Interviewer: The target is a DUF211 domain-containing protein from a Micrarchaeota archaeon, and the site mixes greasy side chains with amides and charges of both signs. How does a nanobody cover such a surface without leaving polar groups stripped of water and unpaired?

The target sequence is: MTTIRRLVLDVMIPLNVPSSELALKLSKLTGVDGVDLLVTEVEHRIEKAKITMEGENINLDAVRTLLDKTGASLQGVDRITCGKRVVG

The starting nanobody is: QVQLQESGGGLVQSGGSLRLSCAASRNISSLFWLGWYRQAPGNQRELVASITNRGVTSYVDSVKGRFTISRDIAENTVYLQMNSLNPEDTAVYYCKGERLGRGGLQEYWGKGTQVTVSS

A model of the two together, with the target as the first chain:
Amino acid sequence: MTTIRRLVLDVMIPLNVPSSELALKLSKLTGVDGVDLLVTEVEHRIEKAKITMEGENINLDAVRTLLDKTGASLQGVDRITCGKRVVG
Amino acid sequence: QVQLQESGGGLVQSGGSLRLSCAASRNISSLFWLGWYRQAPGNQRELVASITNRGVTSYVDSVKGRFTISRDIAENTVYLQMNSLNPEDTAVYYCKGERLGRGGLQEYWGKGTQVTVSS
Repeated sequence: MTTIRRLVLDVMIPLNVPSSELALKLSKLTGVDGVDLLVTEVEHRIEKAKITMEGENINLDAVRTLLDKTGASLQGVDRITCGKRVVG
Repeated sequence: QVQLQESGGGLVQSGGSLRLSCAASRNISSLFWLGWYRQAPGNQRELVASITNRGVTSYVDSVKGRFTISRDIAENTVYLQMNSLNPEDTAVYYCKGERLGRGGLQEYWGKGTQVTVSS
């Protein structure tokens, strides 16, 4: 069965939510092996971040739900890698 | 979309108290930041107090010790308790909420409630 192995996300995060807390929570989702969160911009009361996630079977709906629960917003998906082997 | 509605304004004597309410149409926890602003005639609208979805409050110096912002998640309402009012507090008070949505930062304003403090 083909699964999502890598996601690269553009996310906005309220400044009062620690980005480390969000990264840790995402890393604990079932099917996620690792999370890298890069803050790219800080403006007003918001951080913009690029989040790279890798794992065996990443559930995008679970990712969206966690982002919504924390008050963060998914702005875009820059990369989706599916299948048994990571290409590129 | 979030709708915000202020209430609790009115006429009060100097030294008196009022409590303003800002009722939200949706779960208030979806607003990561709420603030009370005021605008007196001839002046720019100014922030006086704010509260985050994590409960952190902030106040402008002119109201510290006199005003208290709080929230009631069950009632979807943010309050501004205003004590020791003086005529300089006379203004239209607005609540503002901020939320992150699909298009980025979303800002919501109430229509305002008048507070008049007589000497």

Designer: In the starting model, the binder's CDR1 sets Phe32 and Trp33 against target Pro14 and Arg45, respectively. CDR2 meets target Asn16 and Glu21, while CDR3 stretches from target His44 across Met12 and Ile46 to Gln75. Numbering is sequential along each chain, not by an antibody scheme. Every structure and binding outcome here is computed, not measured.

Interviewer: Would you expect E98R/L105F to loosen the binder's hold?

Designer: Yes, the predicted hold is far looser. Binder Glu98 normally hydrogen-bonds to target His44 and forms a salt bridge with Arg45, while binder Leu105 rests on target His44 and Ile46. The variant has no reliable pose. Arginine facing arginine plausibly repels, but the bulkier phenylalanine could also contribute.

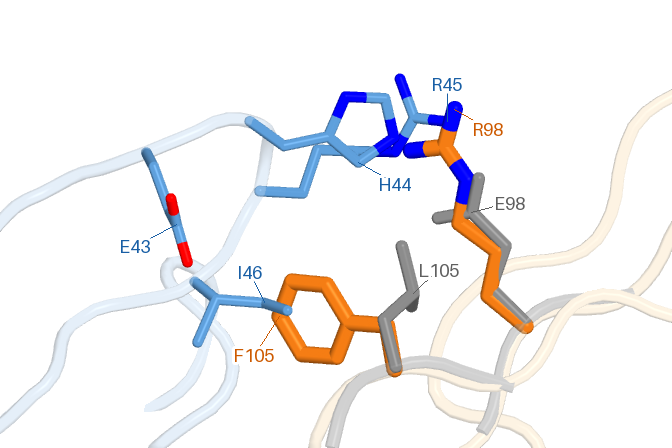
E98R/L105F overlaid on the earlier pose near target Glu43, His44, Arg45 and Ile46, with old side chains gray, new ones orange and target residues blue. The close-ups each come from a single predicted structure, whose polar contacts are dashed; the text follows the consensus of the predictions, so the two can differ.

Interviewer: Does E98L alone reduce binding?

Designer: Yes, predicted binding drops sharply. Leucine can supply neither the salt bridge nor the hydrogen bond, and the binder cannot be placed with confidence. That suggests the glutamate's polar contacts matter even when no repelling charge replaces them.

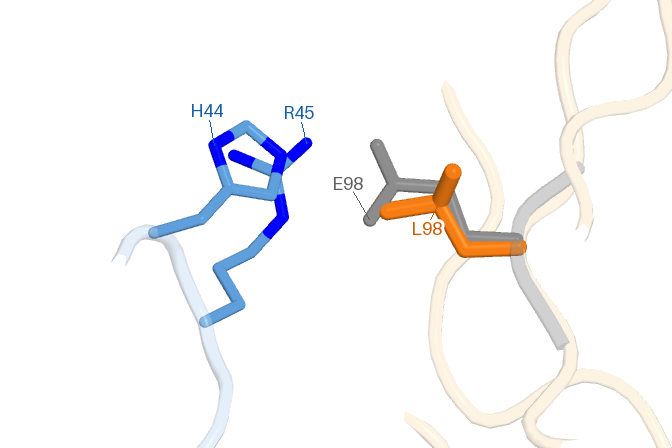
E98L overlaid on the earlier pose beside target His44 and Arg45.

Interviewer: I need a binder at least as good as the parent sequence. Does F32V clear that bar?

Designer: No, it is predicted to fall short. Binder Phe32 lies against target Pro14, and aromatic faces often pair well with proline rings. Valine may be too short to do that job, though its pose is uncertain.

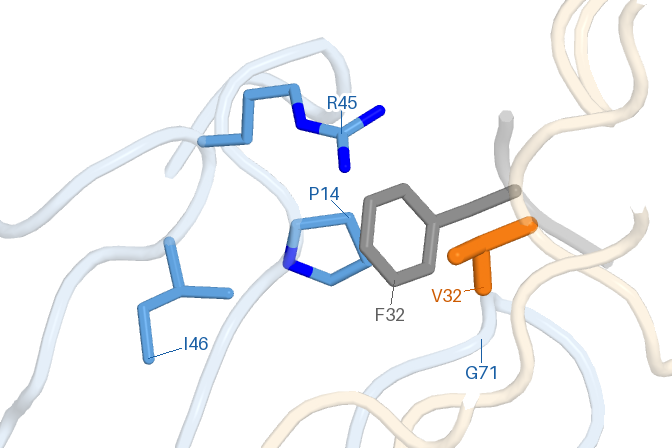
F32V with target Pro14, Arg45, Ile46 and Gly71.

Interviewer: What happens to binding with G103E/E107G?

Designer: It likely falls a long way. Binder Gly103 only grazes target Gln75, and binder Glu107 hardly reaches target His44, so those contacts don't explain it. No dependable pose emerges; relocating a glycine might alter the shape of CDR3.

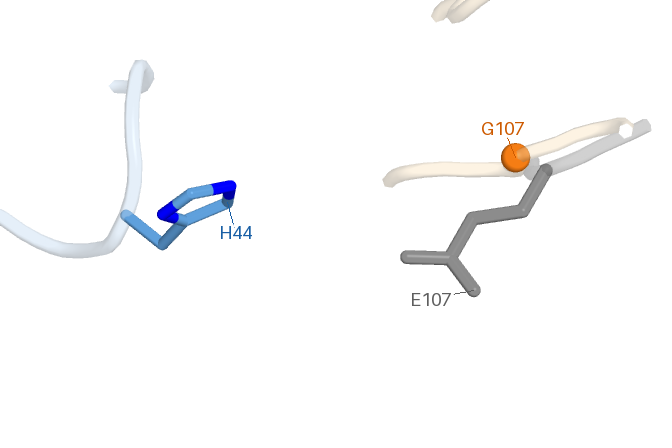
E107G beside target His44.

Interviewer: Is N53H a substitution I'd regret ordering?

Designer: Not really; predicted binding is about unchanged. Binder Asn53 hydrogen-bonds to target Asn16, whereas histidine leans on target Pro14 and bonds to the backbone of Thr70. It looks like an even trade, and the starting design remains the parent sequence.

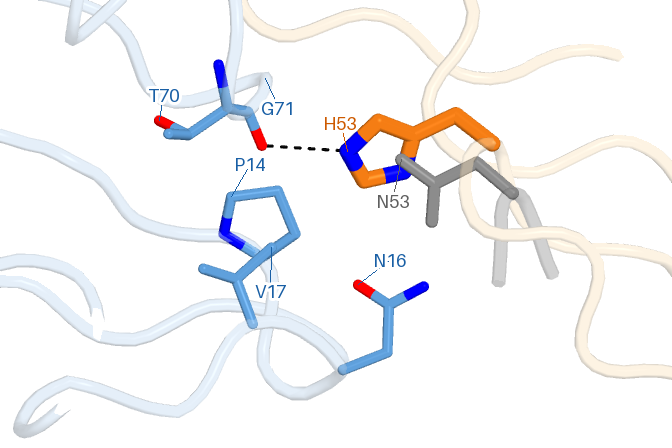
N53H among target Pro14, Asn16 and Thr70.

Interviewer: Would you expect T52W/L100I to loosen the hold?

Designer: No, it is predicted to tighten it, and both substitutions carry forward. Binder Trp52 gives up threonine's hydrogen bond to target Asn16, but still touches that residue and reaches Arg45. Binder Ile100 keeps leucine's contacts with target Met12, Ile13, Pro14 and Ile46, adding Ser73. Binder Phe32 also gains target Arg45 and Ile46. Broader packing probably helps, though neither substitution can take sole credit.

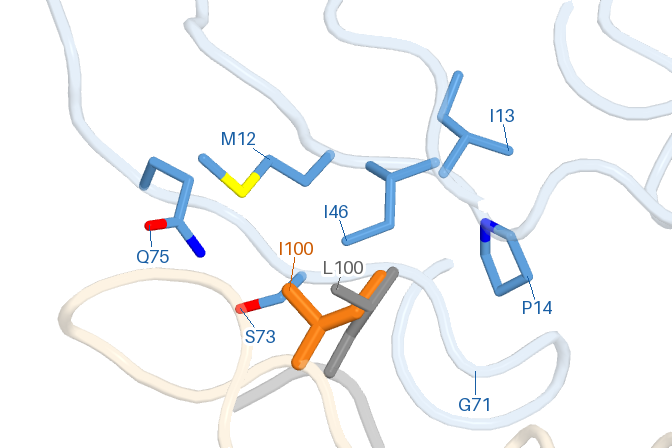
L100I with target Met12, Ile13, Pro14, Ile46 and Ser73.

Interviewer: Does N53T/G104R reduce binding relative to this new parent sequence?

Designer: Yes, modelled binding is weaker. Binder Asn53 here hydrogen-bonds to target Asn16 and the Thr70 backbone, while threonine makes no lasting contact. Binder Arg104 merely brushes target Met12, and the backbone bond to target Gln75 shifts from binder position 104 to Gly103. Binder Ile100 also loses target Ile13. Either substitution could be responsible.

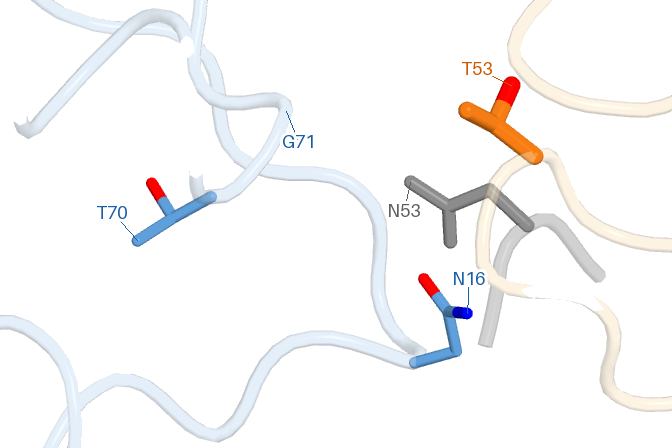
N53T near target Asn16, Thr70 and Gly71.

Interviewer: Does W52M at least match the parent sequence?

Designer: No, it is predicted to fall far short. Binder Trp52 spans target Asn16 and Arg45, and with methionine the pose becomes unreliable. A flexible hydrophobic chain apparently cannot stand in for the broad, rigid ring.

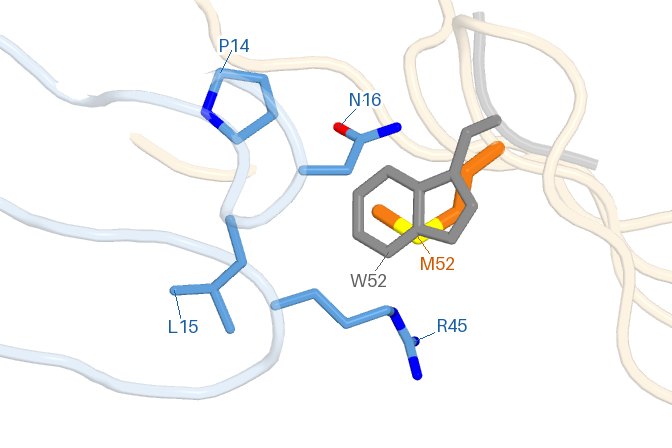
W52M with target Pro14, Leu15, Asn16 and Arg45.

Interviewer: What happens with W33Y/E98Q?

Designer: Expected binding goes down steeply, with no trustworthy pose. Binder Trp33 and Glu98 both engage target Arg45 in the parent sequence. Tyrosine offers a smaller ring, and glutamine keeps glutamate's shape without its charge. Losing the salt bridge fits the E98L result, but this round cannot separate the two effects.

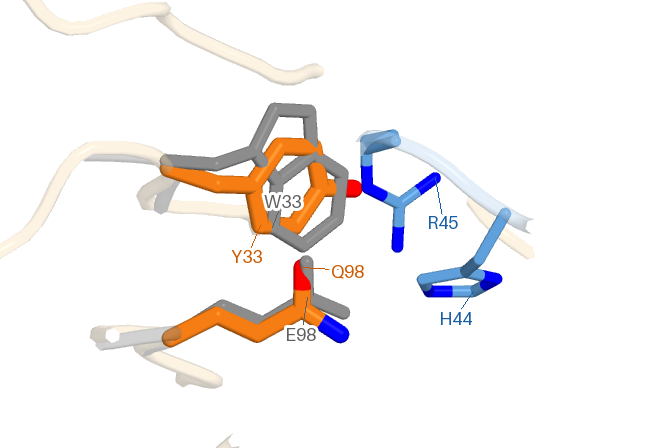
W33Y/E98Q overlaid on the earlier pose beside target His44 and Arg45.

Interviewer: Would I regret ordering F32L/R102N?

Designer: Probably; computed binding is much worse. Binder Leu32 keeps target Pro14 but loses Arg45 and Ile46, while binder position 102 skims target Gln75 either way. Elsewhere, binder Asn53, Arg54 and Ile100 lose their links to target Asn16, Glu21 and Ile13, respectively. New contacts from binder Glu98 to target Arg45 and binder Gly103 to target Gln75 apparently don't compensate.

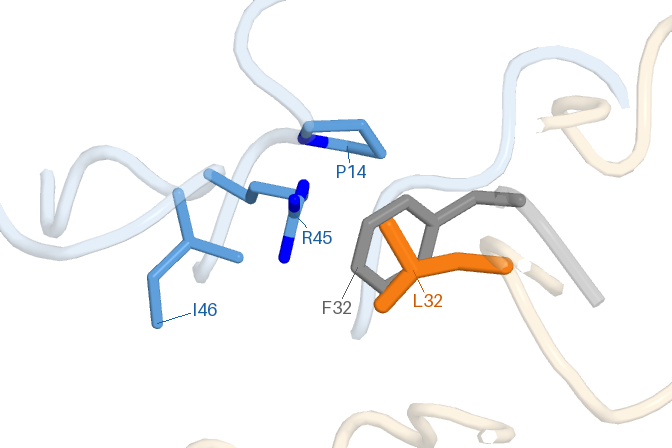
F32L with target Pro14, Arg45 and Ile46.

Interviewer: Would you expect R102H to loosen the hold?

Designer: No, the predicted hold is about the same, and the parent sequence stays. Both side chains scarcely meet target Gln75. This tolerance hints that F32L is the costlier half of the previous round, although histidine is not asparagine.

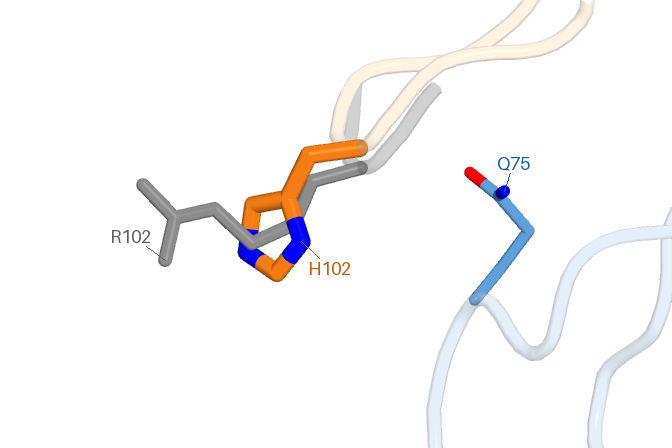
R102H beside target Gln75.

Interviewer: Does N53H/Q106L reduce binding?

Designer: No, predicted binding increases, and this becomes the parent sequence. Binder His53 keeps the bond to the target's Thr70 backbone and exchanges the Asn16 bond for contact with Pro14. The backbone bond to target Gln75 moves from binder Gly104 to Gly103, and binder Ile100 loses target Ile13. Binder position 106 has no stable contact before or after, and N53H alone is neutral in the starting design, so the source of the gain is unclear.

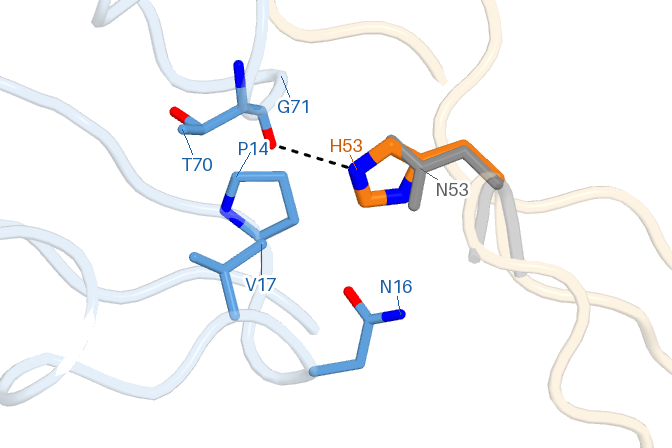
N53H with target Pro14, Asn16, Val17 and Thr70.

Interviewer: Does F32K/R54N clear the bar that sets?

Designer: No, it falls short in the prediction. Binder Lys32 touches target Pro14 and Gly71, leaving Arg45 and Ile46. Binder Asn54 bonds to target Asn16 and avoids arginine's closeness to target Lys25, but forfeits the Glu21 salt bridge. Binder Glu98 loses its bond to target His44 while settling against Arg45, and binder Leu105 gains target Ile46. The losses seem to outweigh the gains.

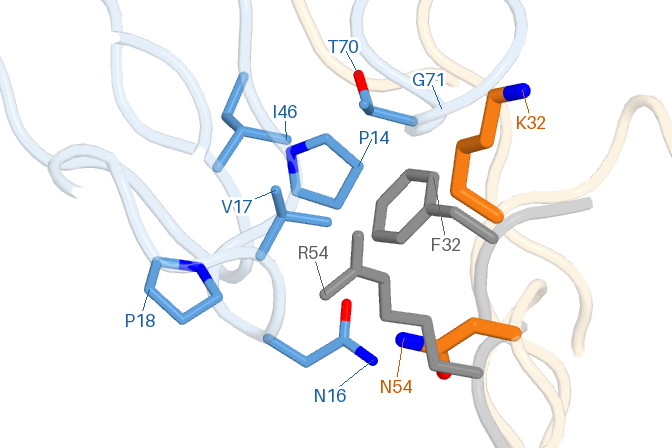
F32K/R54N among target Pro14, Asn16, Ile46 and Gly71.

Interviewer: What happens with I100F/G103A?

Designer: Modelled binding likely stays put, and neither substitution is kept. Binder Phe100 covers the same patch as isoleucine plus target Ile13, while binder Phe32 loses target Arg45. Binder Gly104 takes over the backbone bond to target Gln75 from position 103. The patch appears to have room for a larger hydrophobic group.

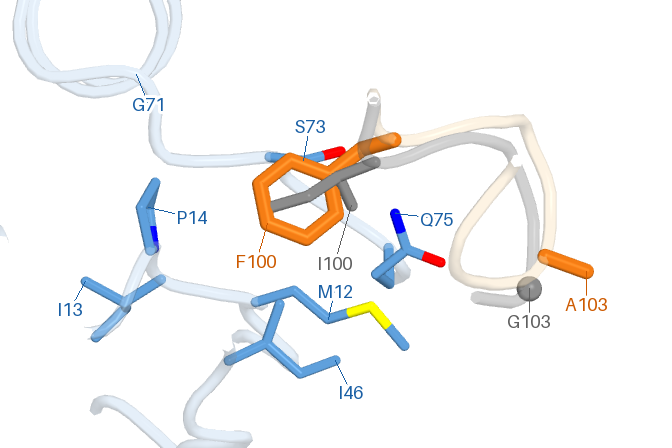
I100F/G103A with target Met12, Ile13, Pro14, Ile46 and Gln75.

Interviewer: Is W52T/I100L something I'd regret ordering?

Designer: Probably; predicted binding gets far worse. Restoring binder Thr52 keeps target Asn16 but drops Leu15 and Arg45, and binder Leu100 trades target Ser73 for Ile13. Binder Phe32 loses target Arg45 and Ile46, and binder His53 loses target Pro14, despite new backbone bonds to target Asn16 and Ser73. The Trp52 and Ile100 pair seems to support its neighbours' packing too.

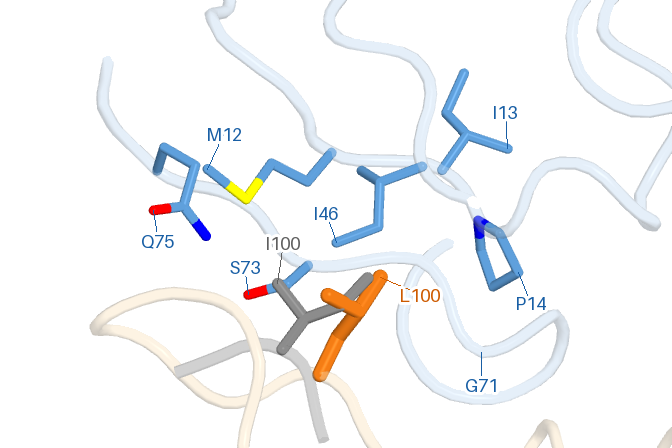
I100L among target Met12, Ile13, Pro14, Ile46 and Ser73.

Interviewer: Would you expect L105V to loosen the hold?

Designer: No, the predicted hold tightens, and valine is kept. Binder Leu105 rests on target His44 in the parent sequence, whereas valine sits against target Ile46. Binder Glu98 also adds packing against target Arg45 while keeping its polar contacts. The shorter, branched side chain may fit better beside that cluster.

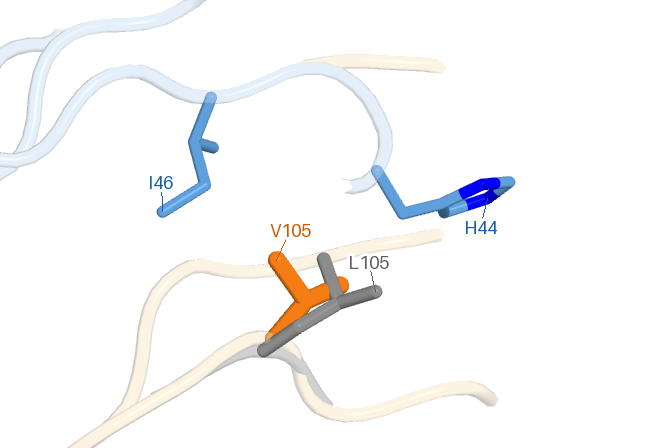
L105V beside target His44 and Ile46.

Interviewer: Does R54Y/E98S reduce binding?

Designer: Yes, the predicted reduction is large, and the pose is uncertain. The variant removes the charges behind binder Arg54's salt bridge to target Glu21 and binder Glu98's to target Arg45. Serine is probably also too short to reach target His44. This agrees with the other Glu98 replacements, though tyrosine's share is unknown.

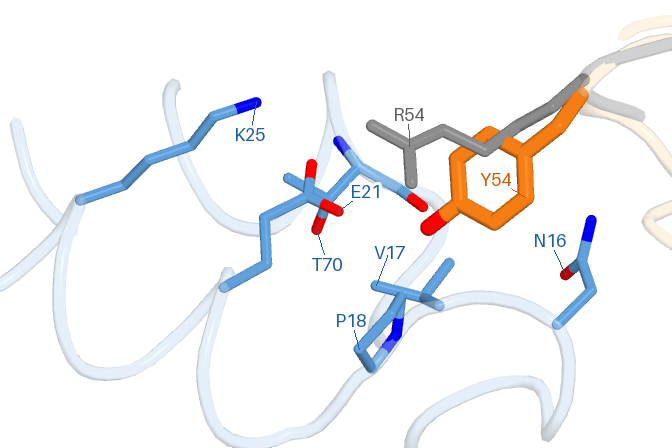
R54Y overlaid on the earlier pose near target Asn16, Val17, Glu21 and Lys25.

Interviewer: Which design comes out best overall?

Designer: The one carrying T52W/N53H/L100I/L105V/Q106L. It is predicted to bind far better than the start, with a confidently modelled interface.

Its sequence is: QVQLQESGGGLVQSGGSLRLSCAASRNISSLFWLGWYRQAPGNQRELVASIWHRGVTSYVDSVKGRFTISRDIAENTVYLQMNSLNPEDTAVYYCKGERIGRGGVLEYWGKGTQVTVSS

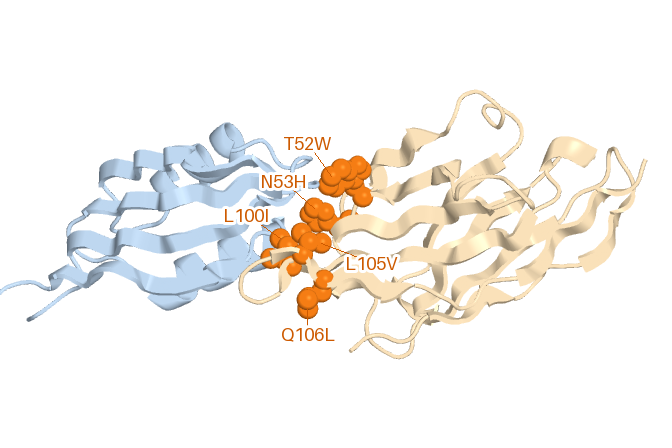
The whole final complex, with the target pale blue, the binder pale orange and side chains that differ from the start as orange spheres.

Interviewer: So what does this target want from a binder?

Designer: The predictions favor glutamate at binder position 98, paired with target His44 and Arg45. They favor broad aromatic rings at binder positions 32 and 52, spanning target Pro14 and Arg45, with binder Trp33 alongside. Binder position 100 suits a hydrophobic side chain over target Met12, Pro14 and Ile46, and binder position 105 does better with valine than leucine.

Around that core, the favored design has binder His53 bonding to the target's Thr70 backbone, binder Arg54 pairing with target Glu21, and the backbones of binder Gly101 and Gly103 bonding to target Gln75, though their individual worth is less certain. The predictions argue against removing or reversing the charge of binder Glu98, and against replacing the rings of binder Phe32 or Trp52 with nonaromatic side chains.